# Antibody Fv variants against a Rhodobacterales helix-turn-helix protein

The target is a helix-turn-helix protein from Rhodobacterales, or possibly one domain of it: MNLRERVAKNIIDRRKSIGLSQEDLARQAGLSRAYVGKIENARFSVTIDTIEKIAHALEVEADVLFEPR

The starting Fv, with heavy (HC) and light (LC) chains each numbered sequentially: VH: EVQLVESGGGLVQPGGSLRLSCAASGFTDGLKRMNWVRQAPGKGLEWVGEIISDDNDDTTHYAESVKGRFTISRDDSKNSLYLQMNSLKTEDTAVYYCARELRGFYYDDDDDEDLFPWGQGTTVTVSS VL: DIVMTQTPLSLSVTPGQPASISCKSSQSLLARTGFTLLNWVLQKPGQSPQRLIYEASNRFSGVPDRFSGSGSGTDFTLKISRVEAEDVGVYYCMQHRQPKTFGQGTKLEIK

All structures and binding outcomes described here are computed predictions, and none has been measured.

1. The first candidate changes LC Gln98 to Glu and ranks worse than the start, which remains the working design. In CDR-L3, the glutamine rests against target Ile18. Glutamate has nearly the same shape, but the complex can no longer be modelled with confidence. A charge beside a hydrophobic side chain is a plausible cost, though there are no reliable new contacts to confirm it.

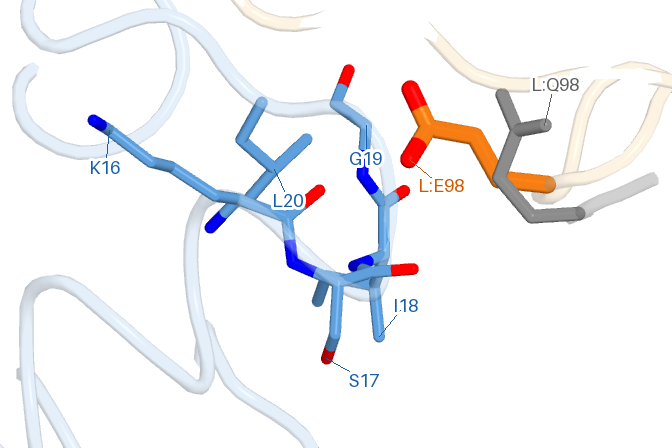
LC Gln98 to Glu is laid onto the earlier pose near target Lys16 through Leu20, with the old side chain gray, the new one orange and the target blue. Each close-up shows one of several predicted models, with close polar atoms joined by dashes; only those that persist from model to model count as bonds in the text.

2. With HC Lys32 to Glu, predicted affinity falls, and the edit is dropped. This CDR-H1 lysine sits near target Arg33, so reversing its charge might be expected to turn repulsion into attraction. Instead the candidate has no dependable pose, and the contacts do not explain why.

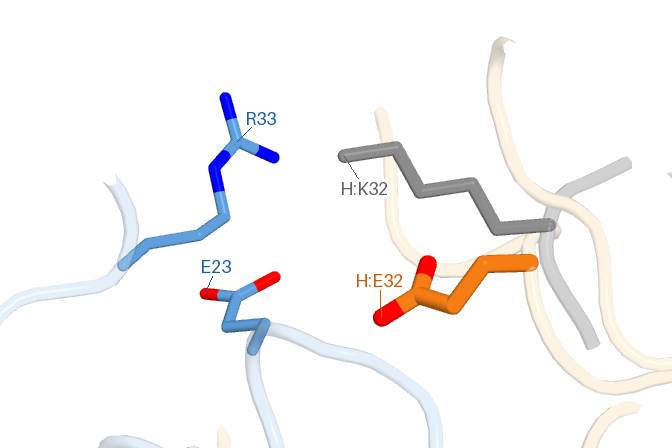
HC Lys32 to Glu is overlaid on the earlier pose, with target Glu23 and Arg33.

3. HC Asp108 to Tyr ranks better and becomes the working design. The CDR-H3 aspartate forms a salt bridge with target Arg27, which the tyrosine only grazes. Elsewhere, HC Tyr106 gains packing against target Gln28, and HC Lys32 is no longer close to target Arg33. The benefit may therefore come from how the surrounding loops settle, since the new ring itself makes so little contact.

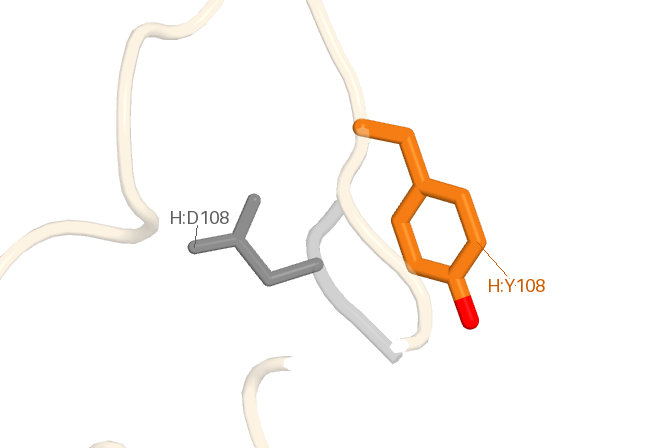
HC Asp108 to Tyr is shown with the old binder laid onto the new pose and no target residue near enough to draw.

4. Predicted affinity rises sharply with LC Arg32 to Trp, and the edit is carried forward. Both residues, in CDR-L1, pack against target His56, Glu59 and Val60, where a helix gives way to a loop, and both make a backbone hydrogen bond to His56. Tryptophan gives up a salt bridge with target Glu61 and a hydrogen bond to the Val60 backbone, while adding a backbone hydrogen bond to Glu59. A broad, rigid ring seems to suit this surface better than a flexible charged chain. The gain comes even though HC Lys32 is again near target Arg33.

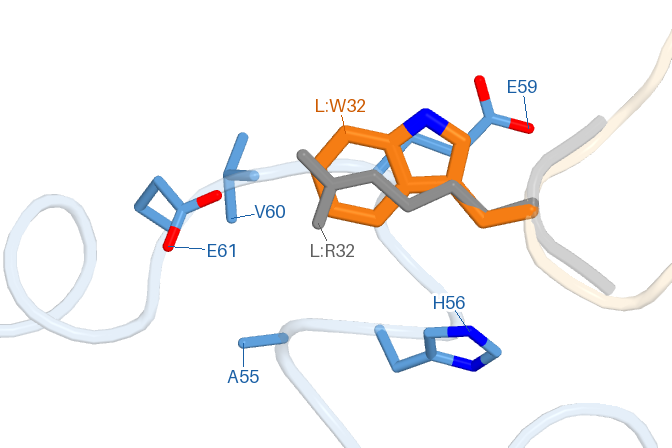
LC Arg32 to Trp appears beside target Ala55, His56, Glu59, Val60 and Glu61.

5. HC Asp57 to Lys ranks far worse, so the aspartate stays. In the working design, this CDR-H2 residue forms a salt bridge with target Lys16. The candidate cannot be placed reliably on the target, probably because the edit replaces an attractive pair with two neighboring positive charges.

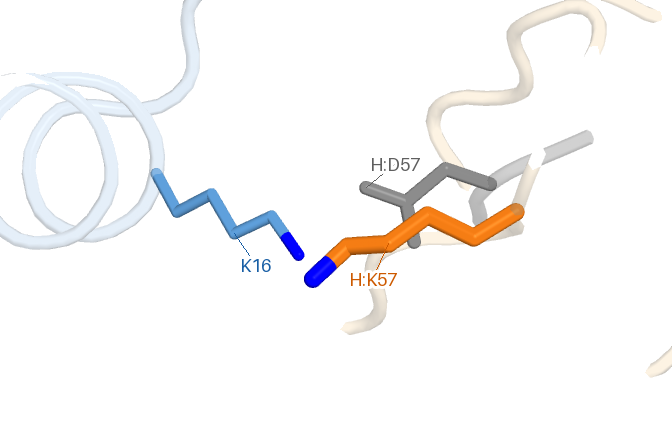
HC Asp57 to Lys is superimposed on the earlier pose next to target Lys16.

6. Changing LC Trp32 to Tyr makes predicted affinity fall, and the working design is unchanged. Tyrosine preserves the backbone hydrogen bonds and packing with target His56 and Glu59, but loses contact with target Val60. Its single ring appears to cover less of the patch than the fused rings of tryptophan.

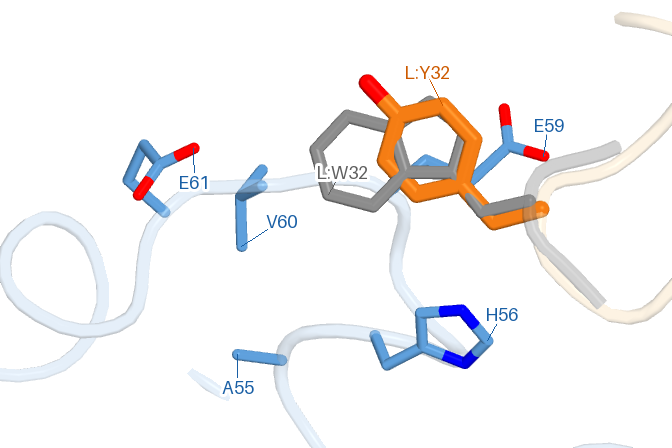
LC Trp32 to Tyr is drawn with target Ala55, His56 and Glu59 through Glu61.

7. The candidate carrying HC Ile52 to Val ranks worse and is set aside. In CDR-H2, isoleucine lies against Gly19 and Ser21 of a target loop, whereas valine reaches only Ser21. Glycine has no side chain and lets a partner approach the backbone closely, and valine, one carbon smaller, seems too short to take advantage of that.

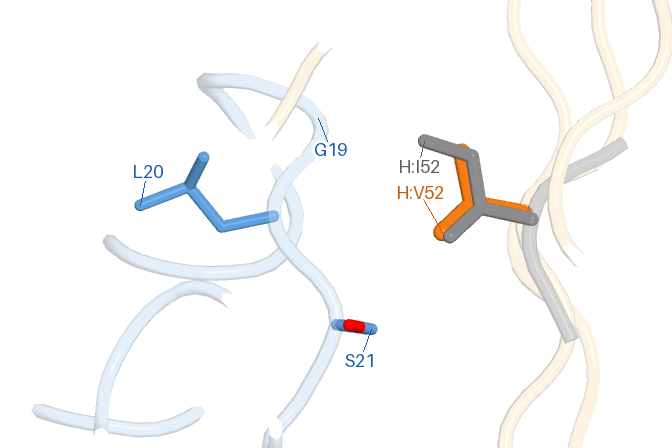
HC Ile52 to Val is seen against target Gly19, Leu20 and Ser21.

8. For HC Ile52 to Thr, predicted affinity falls steeply, and isoleucine is retained. The packing on target Gly19 and Ser21 gives way to a pose too uncertain to interpret. Threonine is about the size of valine but has a hydroxyl in place of a methyl group, so the larger loss suggests that this position needs hydrophobic character as well as reach.

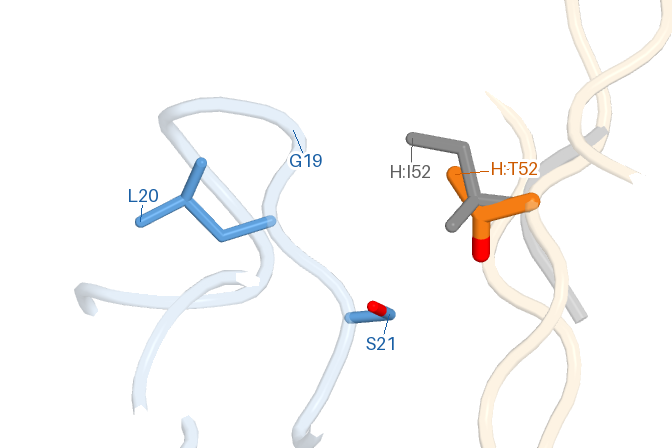
HC Ile52 to Thr is laid onto the earlier pose beside target Gly19, Leu20 and Ser21.

9. HC Asp54 to Tyr ranks far worse and is not kept. In the working design, this CDR-H2 aspartate forms salt bridges with target Arg15 and Arg33, packs against target Ser21 and Gln22, and hydrogen-bonds to the Gln22 backbone. No trustworthy pose emerges with tyrosine. A neutral ring cannot replace the salt bridges, and its bulk may also crowd this polar site.

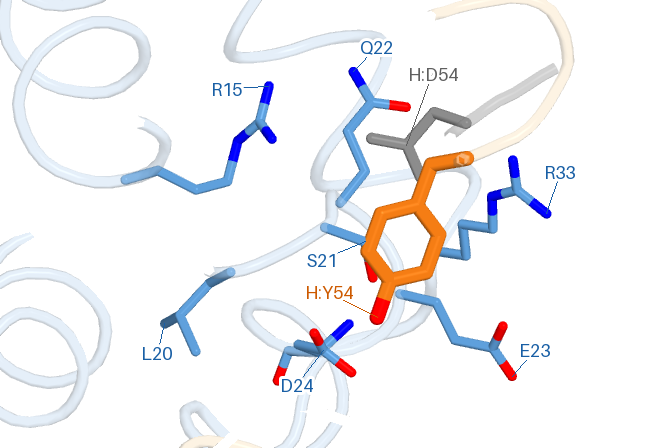
HC Asp54 to Tyr is overlaid on the earlier pose among target Arg15, Leu20 through Asp24, and Arg33.

10. Predicted affinity falls a long way with LC Gln98 to Phe, so glutamine remains. Phenylalanine might look like a natural partner for target Ile18, yet it loses that packing and only brushes target Ser17. Together with the glutamate result, this suggests that the position prefers a neutral, flexible side chain to either a negative charge or a bulky ring.

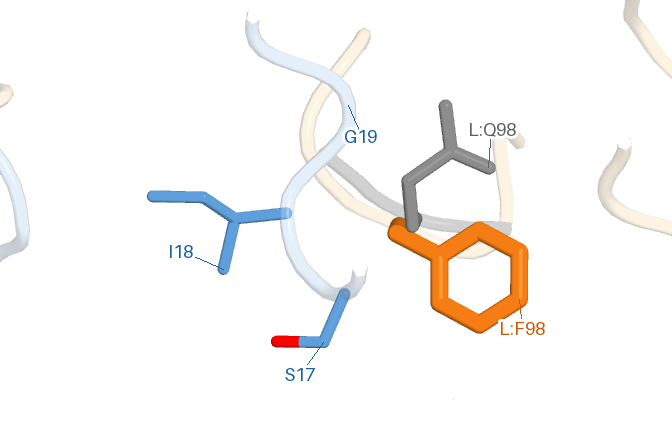
LC Gln98 to Phe is shown near target Ser17, Ile18 and Gly19.

11. With LC Trp32 to Leu, the candidate ranks far worse and is discarded. Leucine keeps the backbone hydrogen bonds and packing with target His56 and Glu59 but misses target Val60. Tyrosine has the same contacts and suffers less, so contacts alone do not explain the gap. A flat aromatic face probably offers something that a branched hydrophobic chain does not.

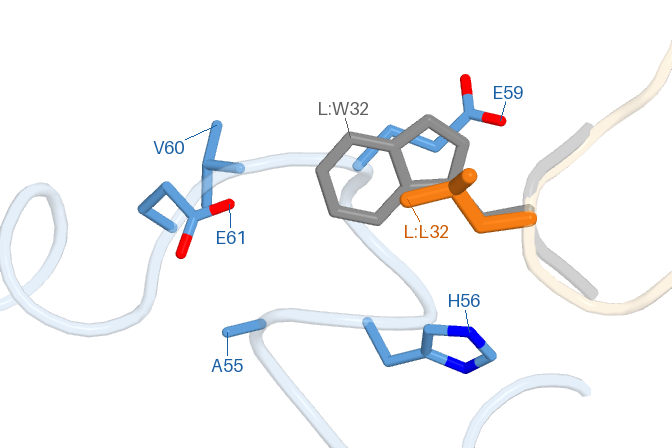
LC Trp32 to Leu appears with target Ala55, His56, Glu59, Val60 and Glu61.

12. LC Trp32 to Lys brings a large fall in predicted affinity, and tryptophan stays in the working design. Lysine retains both backbone hydrogen bonds and forms a salt bridge with target Glu61, but loses packing on target His56 and Val60, leaving only Glu59. As with the starting arginine, pairing with Glu61 apparently fails to make up for the missing ring.

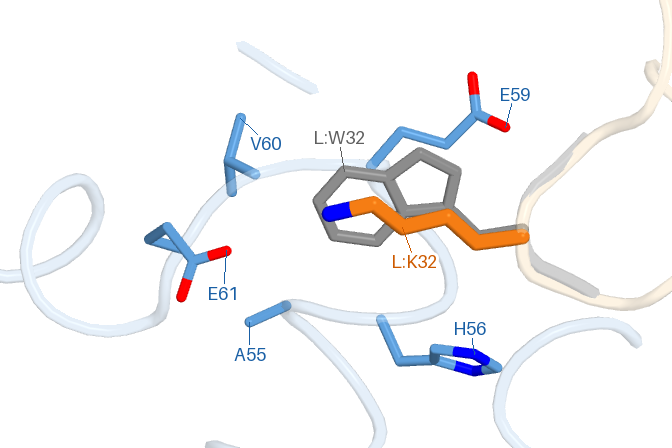
LC Trp32 to Lys is drawn beside target Ala55, His56 and Glu59 through Glu61.

13. The candidate with LC Ala31 to Thr ranks better and takes over as the working design. This CDR-L1 alanine hardly reaches target Glu59, while the larger threonine packs against it, plausibly extending the surface covered by LC Trp32. The like-charge approach of HC Lys32 to target Arg33 also disappears, so the benefit may not be entirely local.

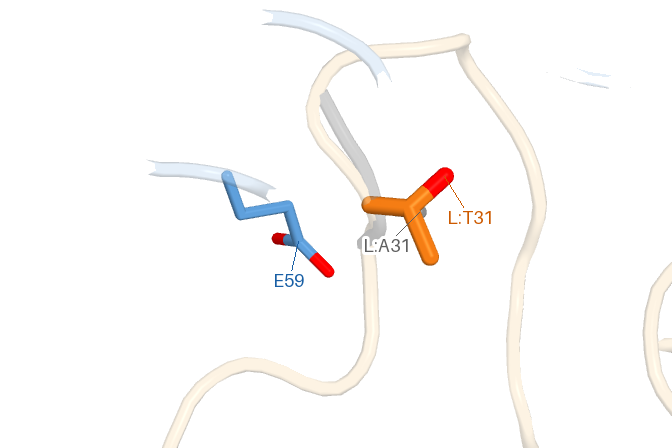
LC Ala31 to Thr is shown next to target Glu59.

14. When the edit is HC Asp54 to Leu, predicted affinity falls, and aspartate is kept. Leucine still packs against target Ser21 but loses the salt bridges with target Arg15 and Arg33 and its contacts with target Gln22. New packing between HC Tyr106 and target Leu20 does not compensate. Both replacements at this position point to a need for the carboxylate, with leucine perhaps easier to accommodate than tyrosine.

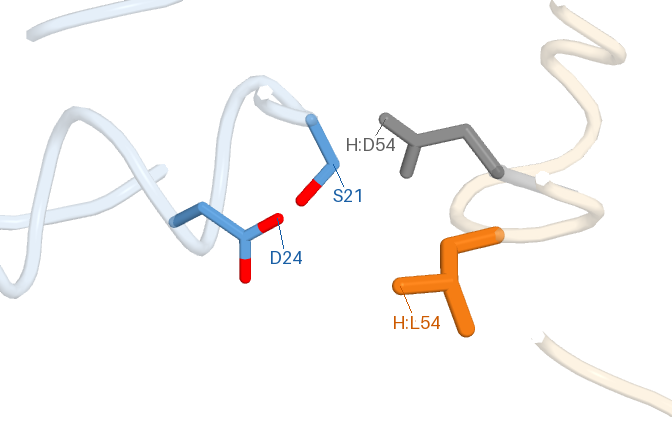
HC Asp54 to Leu is seen near target Ser21 and Asp24, with the old binder laid onto the new pose.

15. HC Gly104 to Leu ranks better and joins the working design. The CDR-H3 glycine has no consistent target contact, and leucine only skims target Gly19, Leu20 and Asp24. Further along the loop, HC Tyr107 gains packing on target Arg27 and a hydrogen bond to target Gln28, while HC Asp110 gains a salt bridge with Arg27. Replacing a flexible glycine may favor a loop shape that brings these residues to the target.

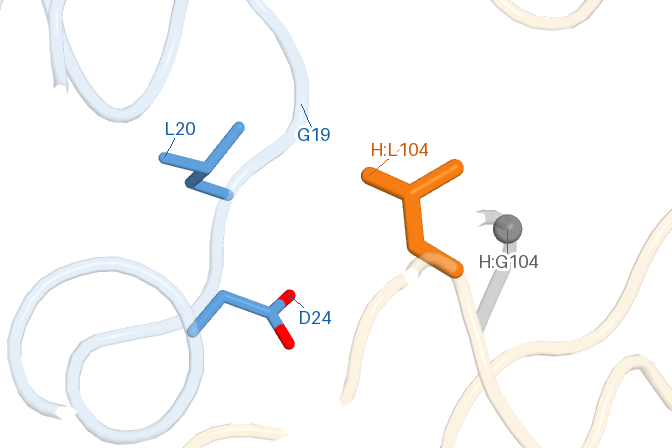
HC Gly104 to Leu appears with target Gly19, Leu20 and Asp24.

The best design overall combines HC Gly104 to Leu, HC Asp108 to Tyr, LC Ala31 to Thr and LC Arg32 to Trp. It ranks far better than the start, and its interface is predicted with confidence.

Its sequence is: VH: EVQLVESGGGLVQPGGSLRLSCAASGFTDGLKRMNWVRQAPGKGLEWVGEIISDDNDDTTHYAESVKGRFTISRDDSKNSLYLQMNSLKTEDTAVYYCARELRLFYYYDDDDEDLFPWGQGTTVTVSS VL: DIVMTQTPLSLSVTPGQPASISCKSSQSLLTWTGFTLLNWVLQKPGQSPQRLIYEASNRFSGVPDRFSGSGSGTDFTLKISRVEAEDVGVYYCMQHRQPKTFGQGTKLEIK

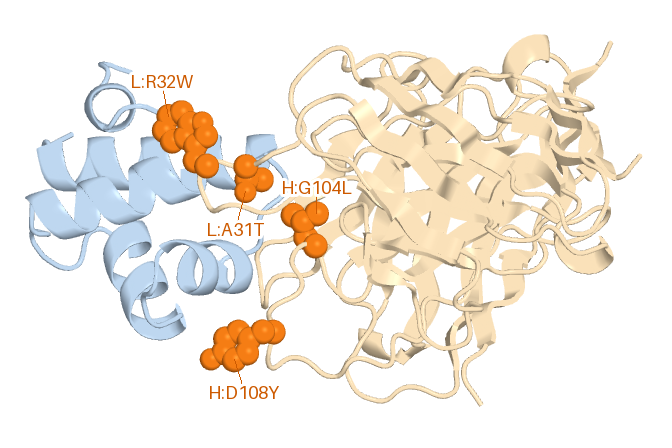
The whole final complex shows the target in pale blue, the binder in pale orange and the side chains that differ from the start as orange spheres.

Against this target, the predictions favor a large aromatic side chain over target His56, Glu59 and Val60. Tryptophan at LC 32 ranks best, with threonine beside it at LC 31. Across the site, they favor a hydrophobic residue with the reach of isoleucine at HC 52, against target Gly19 and Ser21. They also favor aspartates at HC 54, facing target Arg15 and Arg33, and at HC 57, facing target Lys16. Glutamine is the best residue tried at LC 98, beside target Ile18.

In CDR-H3, HC Leu104 and Tyr108 seem to help mostly indirectly. The main modelled contacts come from HC Phe105 on target Leu20, Asp24 and Gln28, and from HC Tyr107, Asp109 and Asp110 around target Arg27. HC Arg33 pairs with target Asp24, LC Arg97 pairs with target Glu59, and LC Thr33 and Phe35 meet target Gln28. No edit tests these contact residues, so their preferences remain open.

The predictions argue against removing the negative charge at HC 54 or 57, making HC 52 smaller or polar, and placing glutamate or phenylalanine at LC 98. They also disfavor choosing a residue for charge pairing alone, whether that means glutamate at HC 32 near target Arg33 or a basic residue at LC 32 that reaches target Glu61 at the expense of the ring.